Q: How does a nanobody grip a largely helical surface where a few hydrophobic side chains lie among many acidic ones? Burying the first kind is favorable, while the second kind needs water or a polar partner. The target is a DUF1040 family protein from Undibacterium nitidum.

Target sequence: MRPLERIDEISDLIKEIWNENPDMRYMQLLYTLQSSVSQKNMDVGKVEERVDKTYSRIGFDLFNIEDKEFKIFLENYLFEQRERNA

Starting nanobody: QVQLVESGGGLVQAGGSLTLSCVASGRTSSITIMGWFRQAPGKEREFVAAINVSGGVTNYADSVKGRFTISRDDAKNTVYLQMNSLKPEETAVYYCAALATDRKGGHYDYNMYWGQGTQVTVSS

Here is the predicted structure of the unmutated complex.
Amino acid sequence: MRPLERIDEISDLIKEIWNENPDMRYMQLLYTLQSSVSQKNMDVGKVEERVDKTYSRIGFDLFNIEDKEFKIFLENYLFEQRERNA
Amino acid sequence: QVQLVESGGGLVQAGGSLTLSCVASGRTSSITIMGWFRQAPGKEREFVAAINVSGGVTNYADSVKGRFTISRDDAKNTVYLQMNSLKPEETAVYYCAALATDRKGGHYDYNMYWGQGTQVTVSS
Repeated sequence: MRPLERIDEISDLIKEIWNENPDMRYMQLLYTLQSSVSQKNMDVGKVEERVDKTYSRIGFDLFNIEDKEFKIFLENYLFEQRERNA
Repeated sequence: QVQLVESGGGLVQAGGSLTLSCVASGRTSSITIMGWFRQAPGKEREFVAAINVSGGVTNYADSVKGRFTISRDDAKNTVYLQMNSLKPEETAVYYCAALATDRKGGHYDYNMYWGQGTQVTVSS
């Protein structure tokens, strides 16, 4: 079964990432992370929803991504975000 | 906590190769990712490469893909950066960095640790 400690690990990683951009709305943050994990994994889950002949929306169906893989992605995201602070 | 010591910097001619090393000590079991950043004079520090401790997943800045390789020796808490086909614009201080966890009061803190840097100079 999946480790229980991952719940706190993933939640705290998201909190740390959000603290680096605190004016971002939470749903913006989630969309940004979904877009980024998709792009880094050969557009996994990327879905184009056609609104009319010339306009489409991009979404991400990430239902099948495992928590251990997502945690690794969040760690890398935070590591790169935490460039030089001093 | 975590201490990082870089080595392997120096002077090399353009097109040459150099290998950097970084040894971690202290609470090394808390490290989740190790990697390299660099800072040229008058520029902001930039990401170069990283390797996740779990699974060995590597990640590179676009500017170094195909020329630089990061690797890790699990037994020695050491990461290596093999730099090939070096260009003069890659002259910089290279910093080892590690992201490590610390558990406080039932939640995880993620802290960055930095080495003191090692100078790499690429002459034309």

A: The structures and binding effects here are all computed, and none is measured experimentally. Numbering runs sequentially along each chain, without an antibody scheme. In the starting model, binder residues I33, F37, F47, A50, A97, L99 and M112 surround target F79, while binder Y108 and Y110 lie along the target helix bearing D8, E9, D12 and E16. Each mutant is built from the incumbent, the best nanobody so far, and compared with it.

Q: What does A to W at position 97, in CDR3, do?

A: Predicted binding is far weaker. The alanine sits against target F79, and with tryptophan the nanobody cannot be placed reliably. There is probably no room for so large a ring.

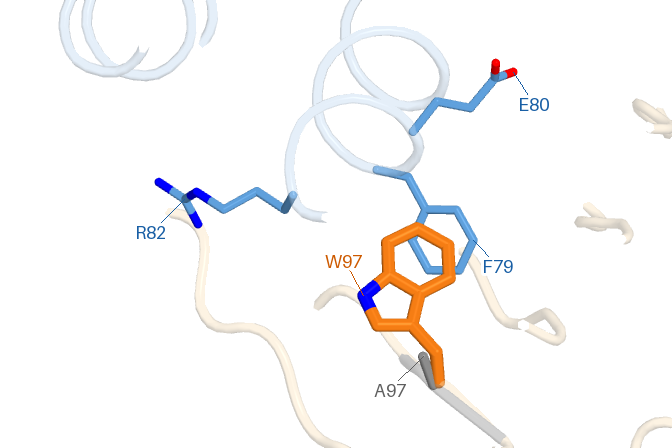
A to W at position 97, overlaid on the earlier pose near target F79, E80 and R82, with the old side chain gray, the new one orange and target residues blue. Only one of the repeated predictions is pictured each time, with dashes for its possible hydrogen bonds; the discussion ignores those that don't recur across predictions.

Q: And A to S at position 50, in CDR2?

A: Predicted affinity is about level. Serine touches target F79 as alanine does, although binder N59 loses its hydrogen bond to target E80. The starting design remains the incumbent.

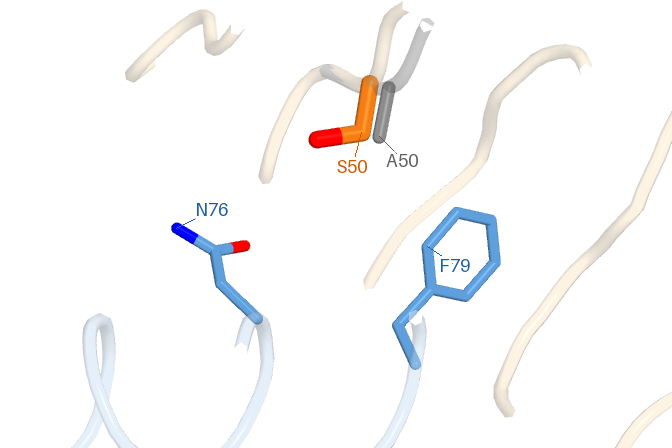
A to S at position 50, with target N76 and F79.

Q: What about G to L at position 106 with Y to M at position 110, both in CDR3?

A: The pair is expected to hurt, and it yields no dependable pose. G106 only grazes target D8, whereas Y110 contacts target D12, L13, E16 and L78 and hydrogen-bonds to the backbone of E9. Losing that ring is a plausible cause, but the two mutations are not separated.

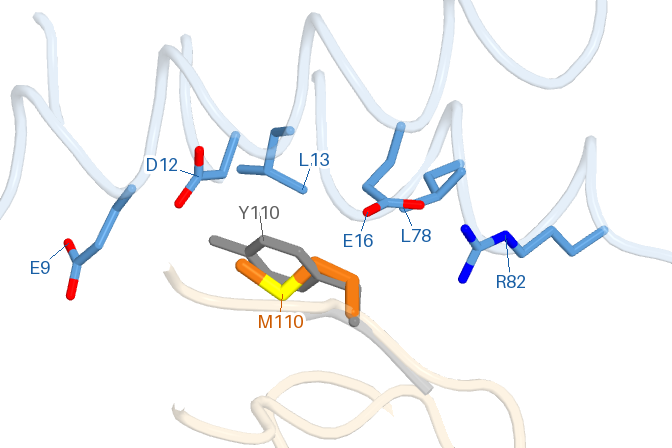
Y to M at position 110, with target E9, D12, L13, E16, L78 and R82.

Q: Suppose G to K at position 35, in CDR1, accompanies M to W at position 112, in CDR3?

A: Predicted affinity falls sharply. G35 lies at the edge of target F79, and M112 rests against target F79 and R82. The mutant has no trustworthy bound structure, perhaps because one or both larger side chains crowd that space.

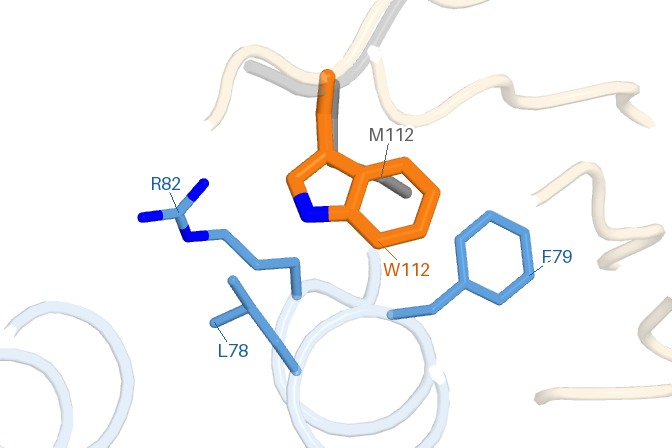
M to W at position 112, overlaid on the earlier pose near target L78, F79 and R82.

Q: How does D to R at position 109, in CDR3, fare?

A: Predicted binding is stronger, and this mutant becomes the incumbent. The aspartate holds a negative charge near target E16, which is also negative. Arginine makes only slight contact with E16, so the gain probably reflects relief of repulsion more than a new bond.

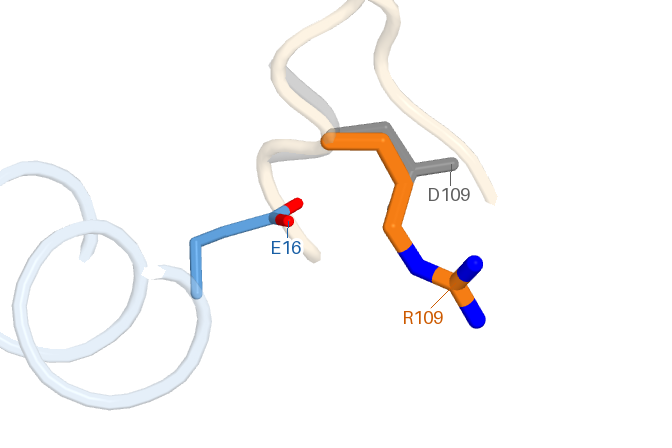
D to R at position 109, with target E16.

Q: With R109 in place, what follows from A to E at position 50 and Y to N at position 108, in CDR3?

A: The predicted effect is roughly neutral, so neither is kept. Binder E50 reaches target N76, F79 and E80, but brings like charge near E80, which loses its hydrogen bond from binder N59. N108 gives up tyrosine's contacts with target D8 and E9 and adds a side-chain hydrogen bond to D12. Gains and losses may cancel.

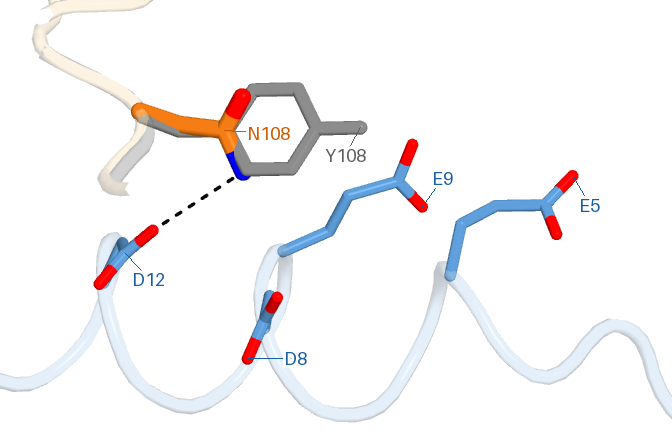
Y to N at position 108, with target E5, D8, E9 and D12.

Q: What of I to N at position 33, in CDR1, plus N to V at position 52, in CDR2?

A: Predicted affinity decreases. N33 keeps contact with target F79 and hydrogen-bonds to N76, but lets go of E75. Valine's side chain cannot make the hydrogen bonds that N52 offers target E75 and N76, and packing against target I72 disappears too. Either mutation could be responsible.

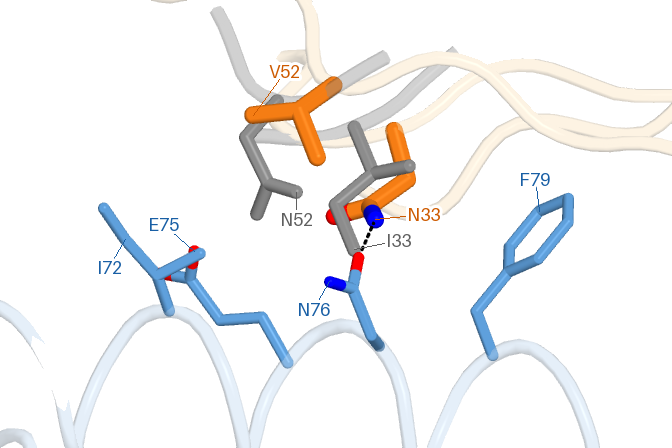
I to N at position 33 and N to V at position 52, with target I72, E75, N76 and F79.

Q: And I to A at position 33 alone?

A: Predicted binding hardly changes, and isoleucine stays. Alanine still touches target F79 while losing E75 and N76, which suggests that isoleucine's full reach is dispensable.

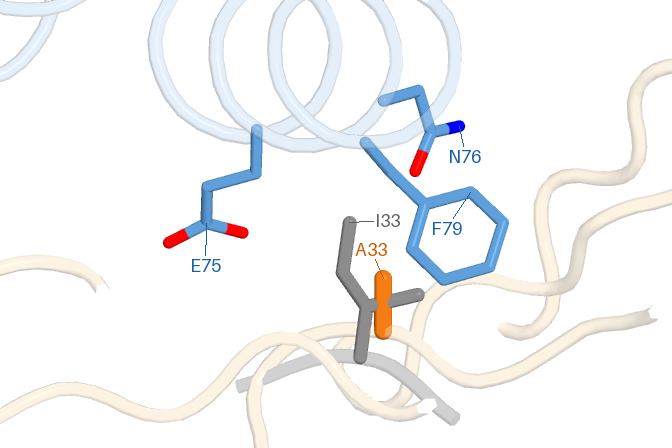
I to A at position 33, with target E75, N76 and F79.

Q: What happens with N to I at position 59, in CDR2, and A to F at position 97?

A: The predicted effect is strongly negative, and no reliable complex emerges. Isoleucine cannot replace the hydrogen bond from N59 to target E80, and phenylalanine adds bulk beside target F79. Crowding would fit the result for tryptophan at 97, though both mutations may contribute.

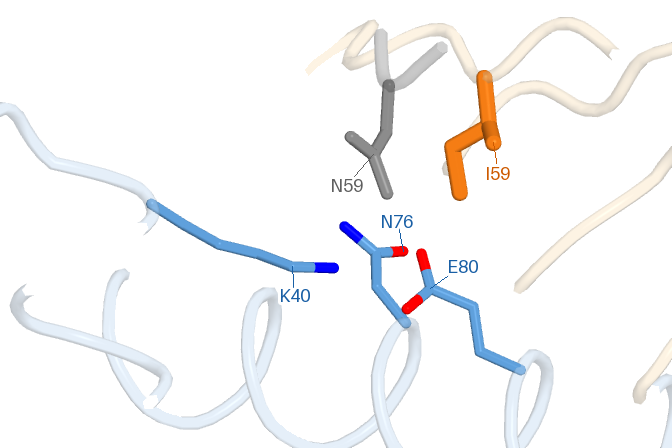
N to I at position 59, with target K40, N76 and E80.

Q: How about I to L at position 33 with L to R at position 99, in CDR3?

A: Predicted binding is much weaker, with the nanobody's placement uncertain. In the incumbent, I33 meets target E75, N76 and F79, and L99 meets target E75 and L78. Arginine may put a charge where hydrophobic packing is needed, but its effect cannot be told apart from that of L33.

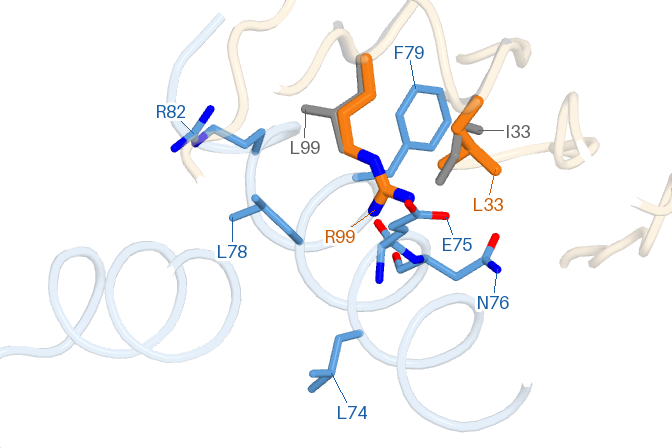
L to R at position 99 and I to L at position 33, overlaid on the earlier pose near target E75, N76, L78 and F79.

Q: What does Y to W at position 108 bring?

A: Predicted affinity holds about steady, and tyrosine is retained. Tryptophan keeps the contacts with target D8, E9 and D12 and extends to E5, while binder N52 and Y110 lose some packing. Tyrosine, asparagine and tryptophan all hydrogen-bond to D12 through their backbone, which may explain the tolerance here.

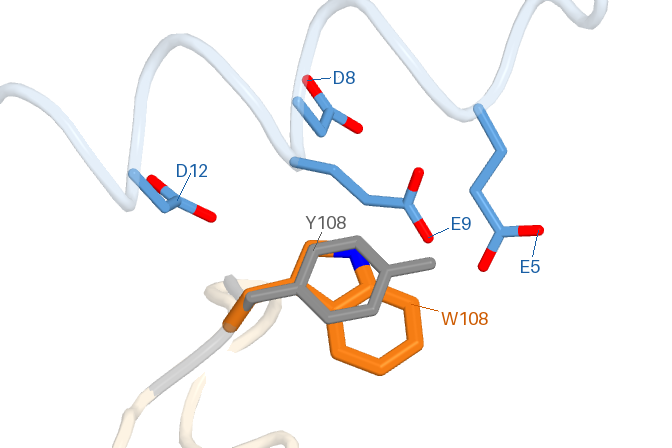
Y to W at position 108, with target E5, D8, E9 and D12.

Q: And Y to F at position 110?

A: It is expected to make little difference, so the incumbent stands. Phenylalanine preserves the packing with target D12, L13, E16 and L78 and the backbone hydrogen bond to R82, though not the one to E16. The hydroxyl appears optional.

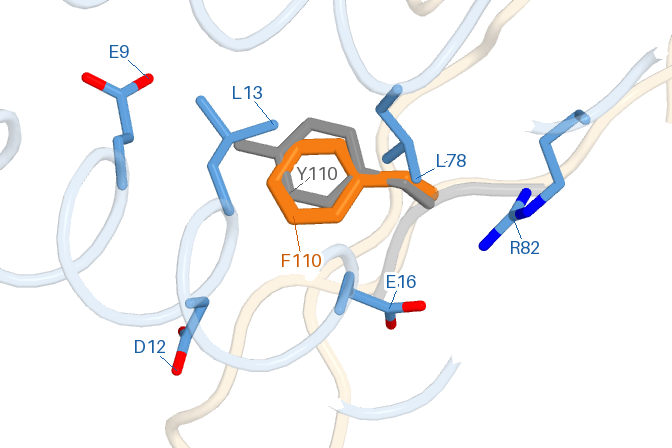
Y to F at position 110, with target E9, D12, L13, E16, L78 and R82.

Q: What about N to L at position 59?

A: Predicted affinity falls. Leucine lies against target N76 and E80, but the hydrogen bond to E80 is gone. A nonpolar side chain is probably a poor substitute for a donor beside that carboxylate.

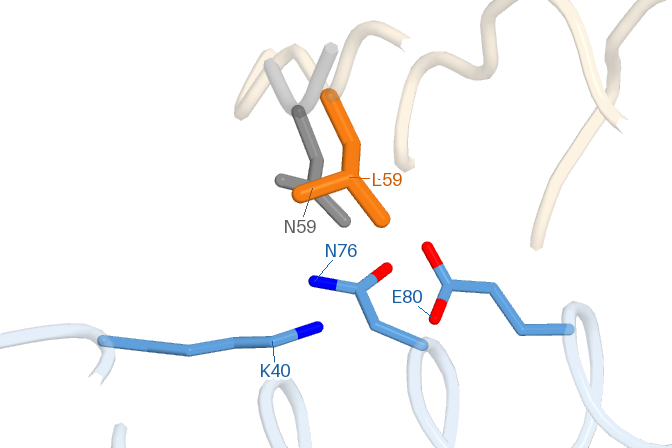
N to L at position 59, with target K40, N76 and E80.

Q: How does Y to K at position 110 compare?

A: It is expected to hurt badly, and the model settles on no convincing pose. Although lysine complements the nearby acids in charge, it lacks the broad ring that covers target L13 and L78. Since phenylalanine is tolerated, the ring seems to be what matters.

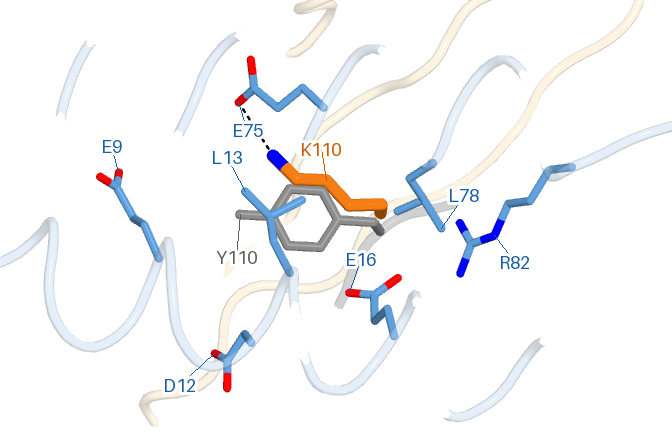
Y to K at position 110, with target D12, L13, E16, L78 and R82.

Q: What comes of T to R at position 32, in CDR1, with D to T at position 102, in CDR3?

A: Predicted affinity rises, and both mutations enter the incumbent. Threonine scarcely reaches target E75, whereas R32 forms a salt bridge with it, despite the positive target K71 nearby. Binder H107 gains a hydrogen bond to target D12, and binder N52 loses its bond to E75. Position 102 has no lasting contact before or after. The salt bridge is an appealing explanation, but removing a negative charge could also help.

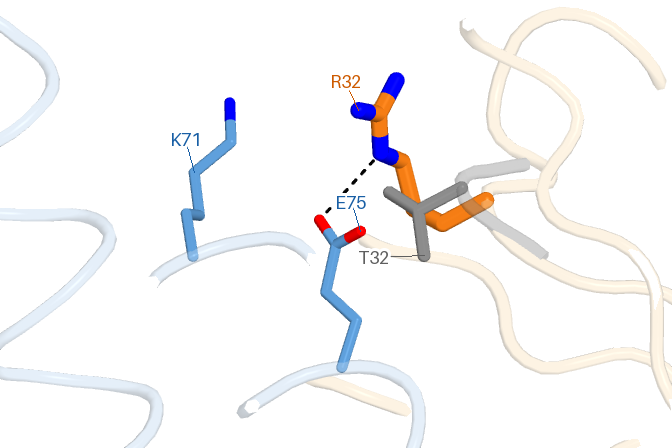
T to R at position 32, with target K71 and E75.

Q: And G to M at position 35?

A: Predicted affinity decreases steeply. Methionine touches target F79 more fully than glycine does, but binder A97 loses F79, binder L99 loses target L78, and binder F47 loses target E80. The added side chain seems to wedge its neighbors away from the target.

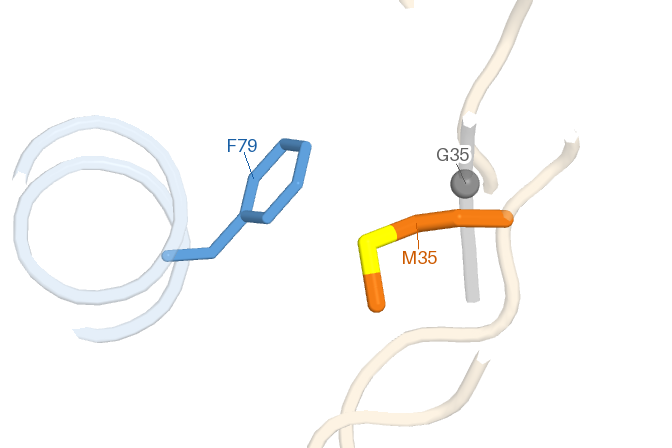
G to M at position 35, with target F79.

Q: What about L to I at position 99 with R to K at position 103, in CDR3?

A: Predicted binding is much the same, and neither is carried forward. I99 keeps target L78 and F79 but not E75, and K103 lacks arginine's salt bridge to target D8. Hydrogen bonds regained by binder N52 and Y110 may compensate.

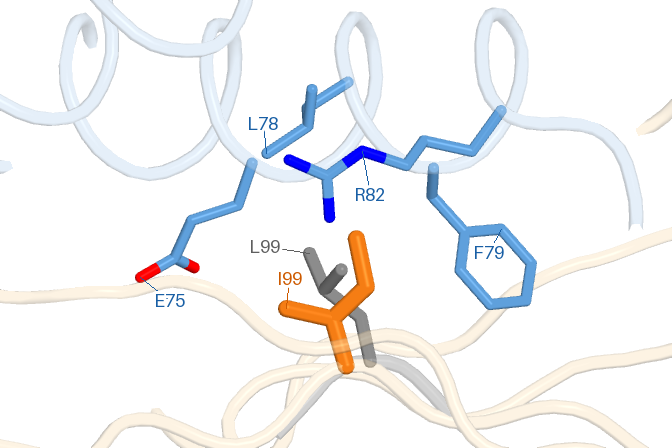
L to I at position 99, with target E75, L78, F79 and R82.

Q: What does I to V at position 33 do?

A: The predicted effect is positive, making this the incumbent. Valine retains target E75 and F79 and releases N76. Binder N52 recovers its hydrogen bond to E75, and binder S54 now meets target I72. Valine may let CDR2 settle closer while keeping packing that alanine cannot supply.

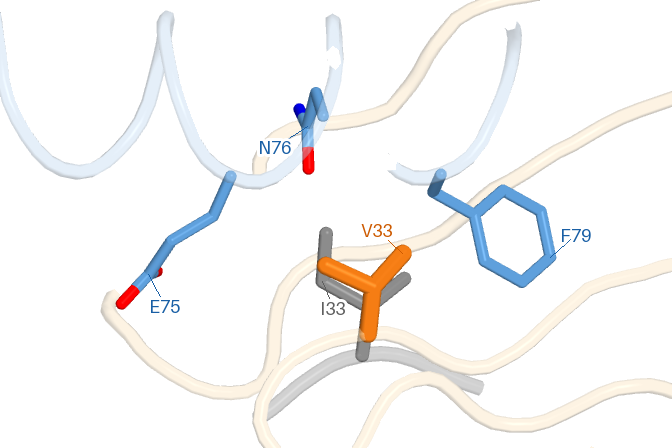
I to V at position 33, with target E75, N76 and F79.

Q: And R to K at position 32 with G to N at position 106?

A: Predicted affinity is essentially unchanged, so the incumbent stays. K32 touches target E75 without the salt bridge, N106 only brushes target D8 and D12, and binder R103 loses its bridge to D8. Binder R45 gains contact with target A86, but the contacts do not clearly explain why the losses cost so little.

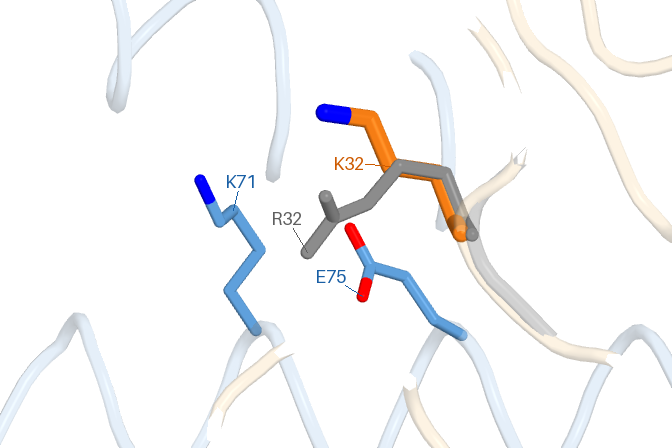
R to K at position 32, with target K71 and E75.

Q: Which design ranks highest overall?

A: The one with T to R at position 32, I to V at position 33, D to T at position 102 and D to R at position 109. Its predicted binding is far stronger than the starting design's, and its interface is modelled with confidence.

Its sequence is: QVQLVESGGGLVQAGGSLTLSCVASGRTSSIRVMGWFRQAPGKEREFVAAINVSGGVTNYADSVKGRFTISRDDAKNTVYLQMNSLKPEETAVYYCAALATTRKGGHYRYNMYWGQGTQVTVSS

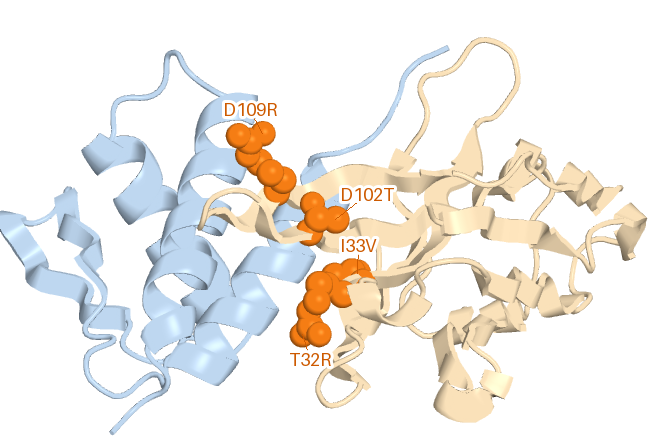
The whole final complex, with the target pale blue, the binder pale orange and side chains that differ from the start shown as orange spheres.

Q: So what does this target want from a binder?

A: The predictions favor a close-fitting hydrophobic cradle for target F79, made of binder V33, F37, F47, A50, A97, L99 and M112. Valine does best among the residues compared at 33, and positions 35 and 97 are best left as glycine and alanine. Binder position 110 favors an aromatic ring over target L13 and L78, while 108 accepts quite different side chains.

Around that core, the predictions favor polar partners for the acids: binder N59 for target E80, and probably binder N52 and a basic residue at 32 for target E75. Near target E16, arginine at binder 109 is preferred to aspartate. The things to avoid are bulk at 35 or 97, a nonpolar side chain at 59, negative charge at 109, and positive charge gained at the expense of hydrophobic packing, as with lysine at 110.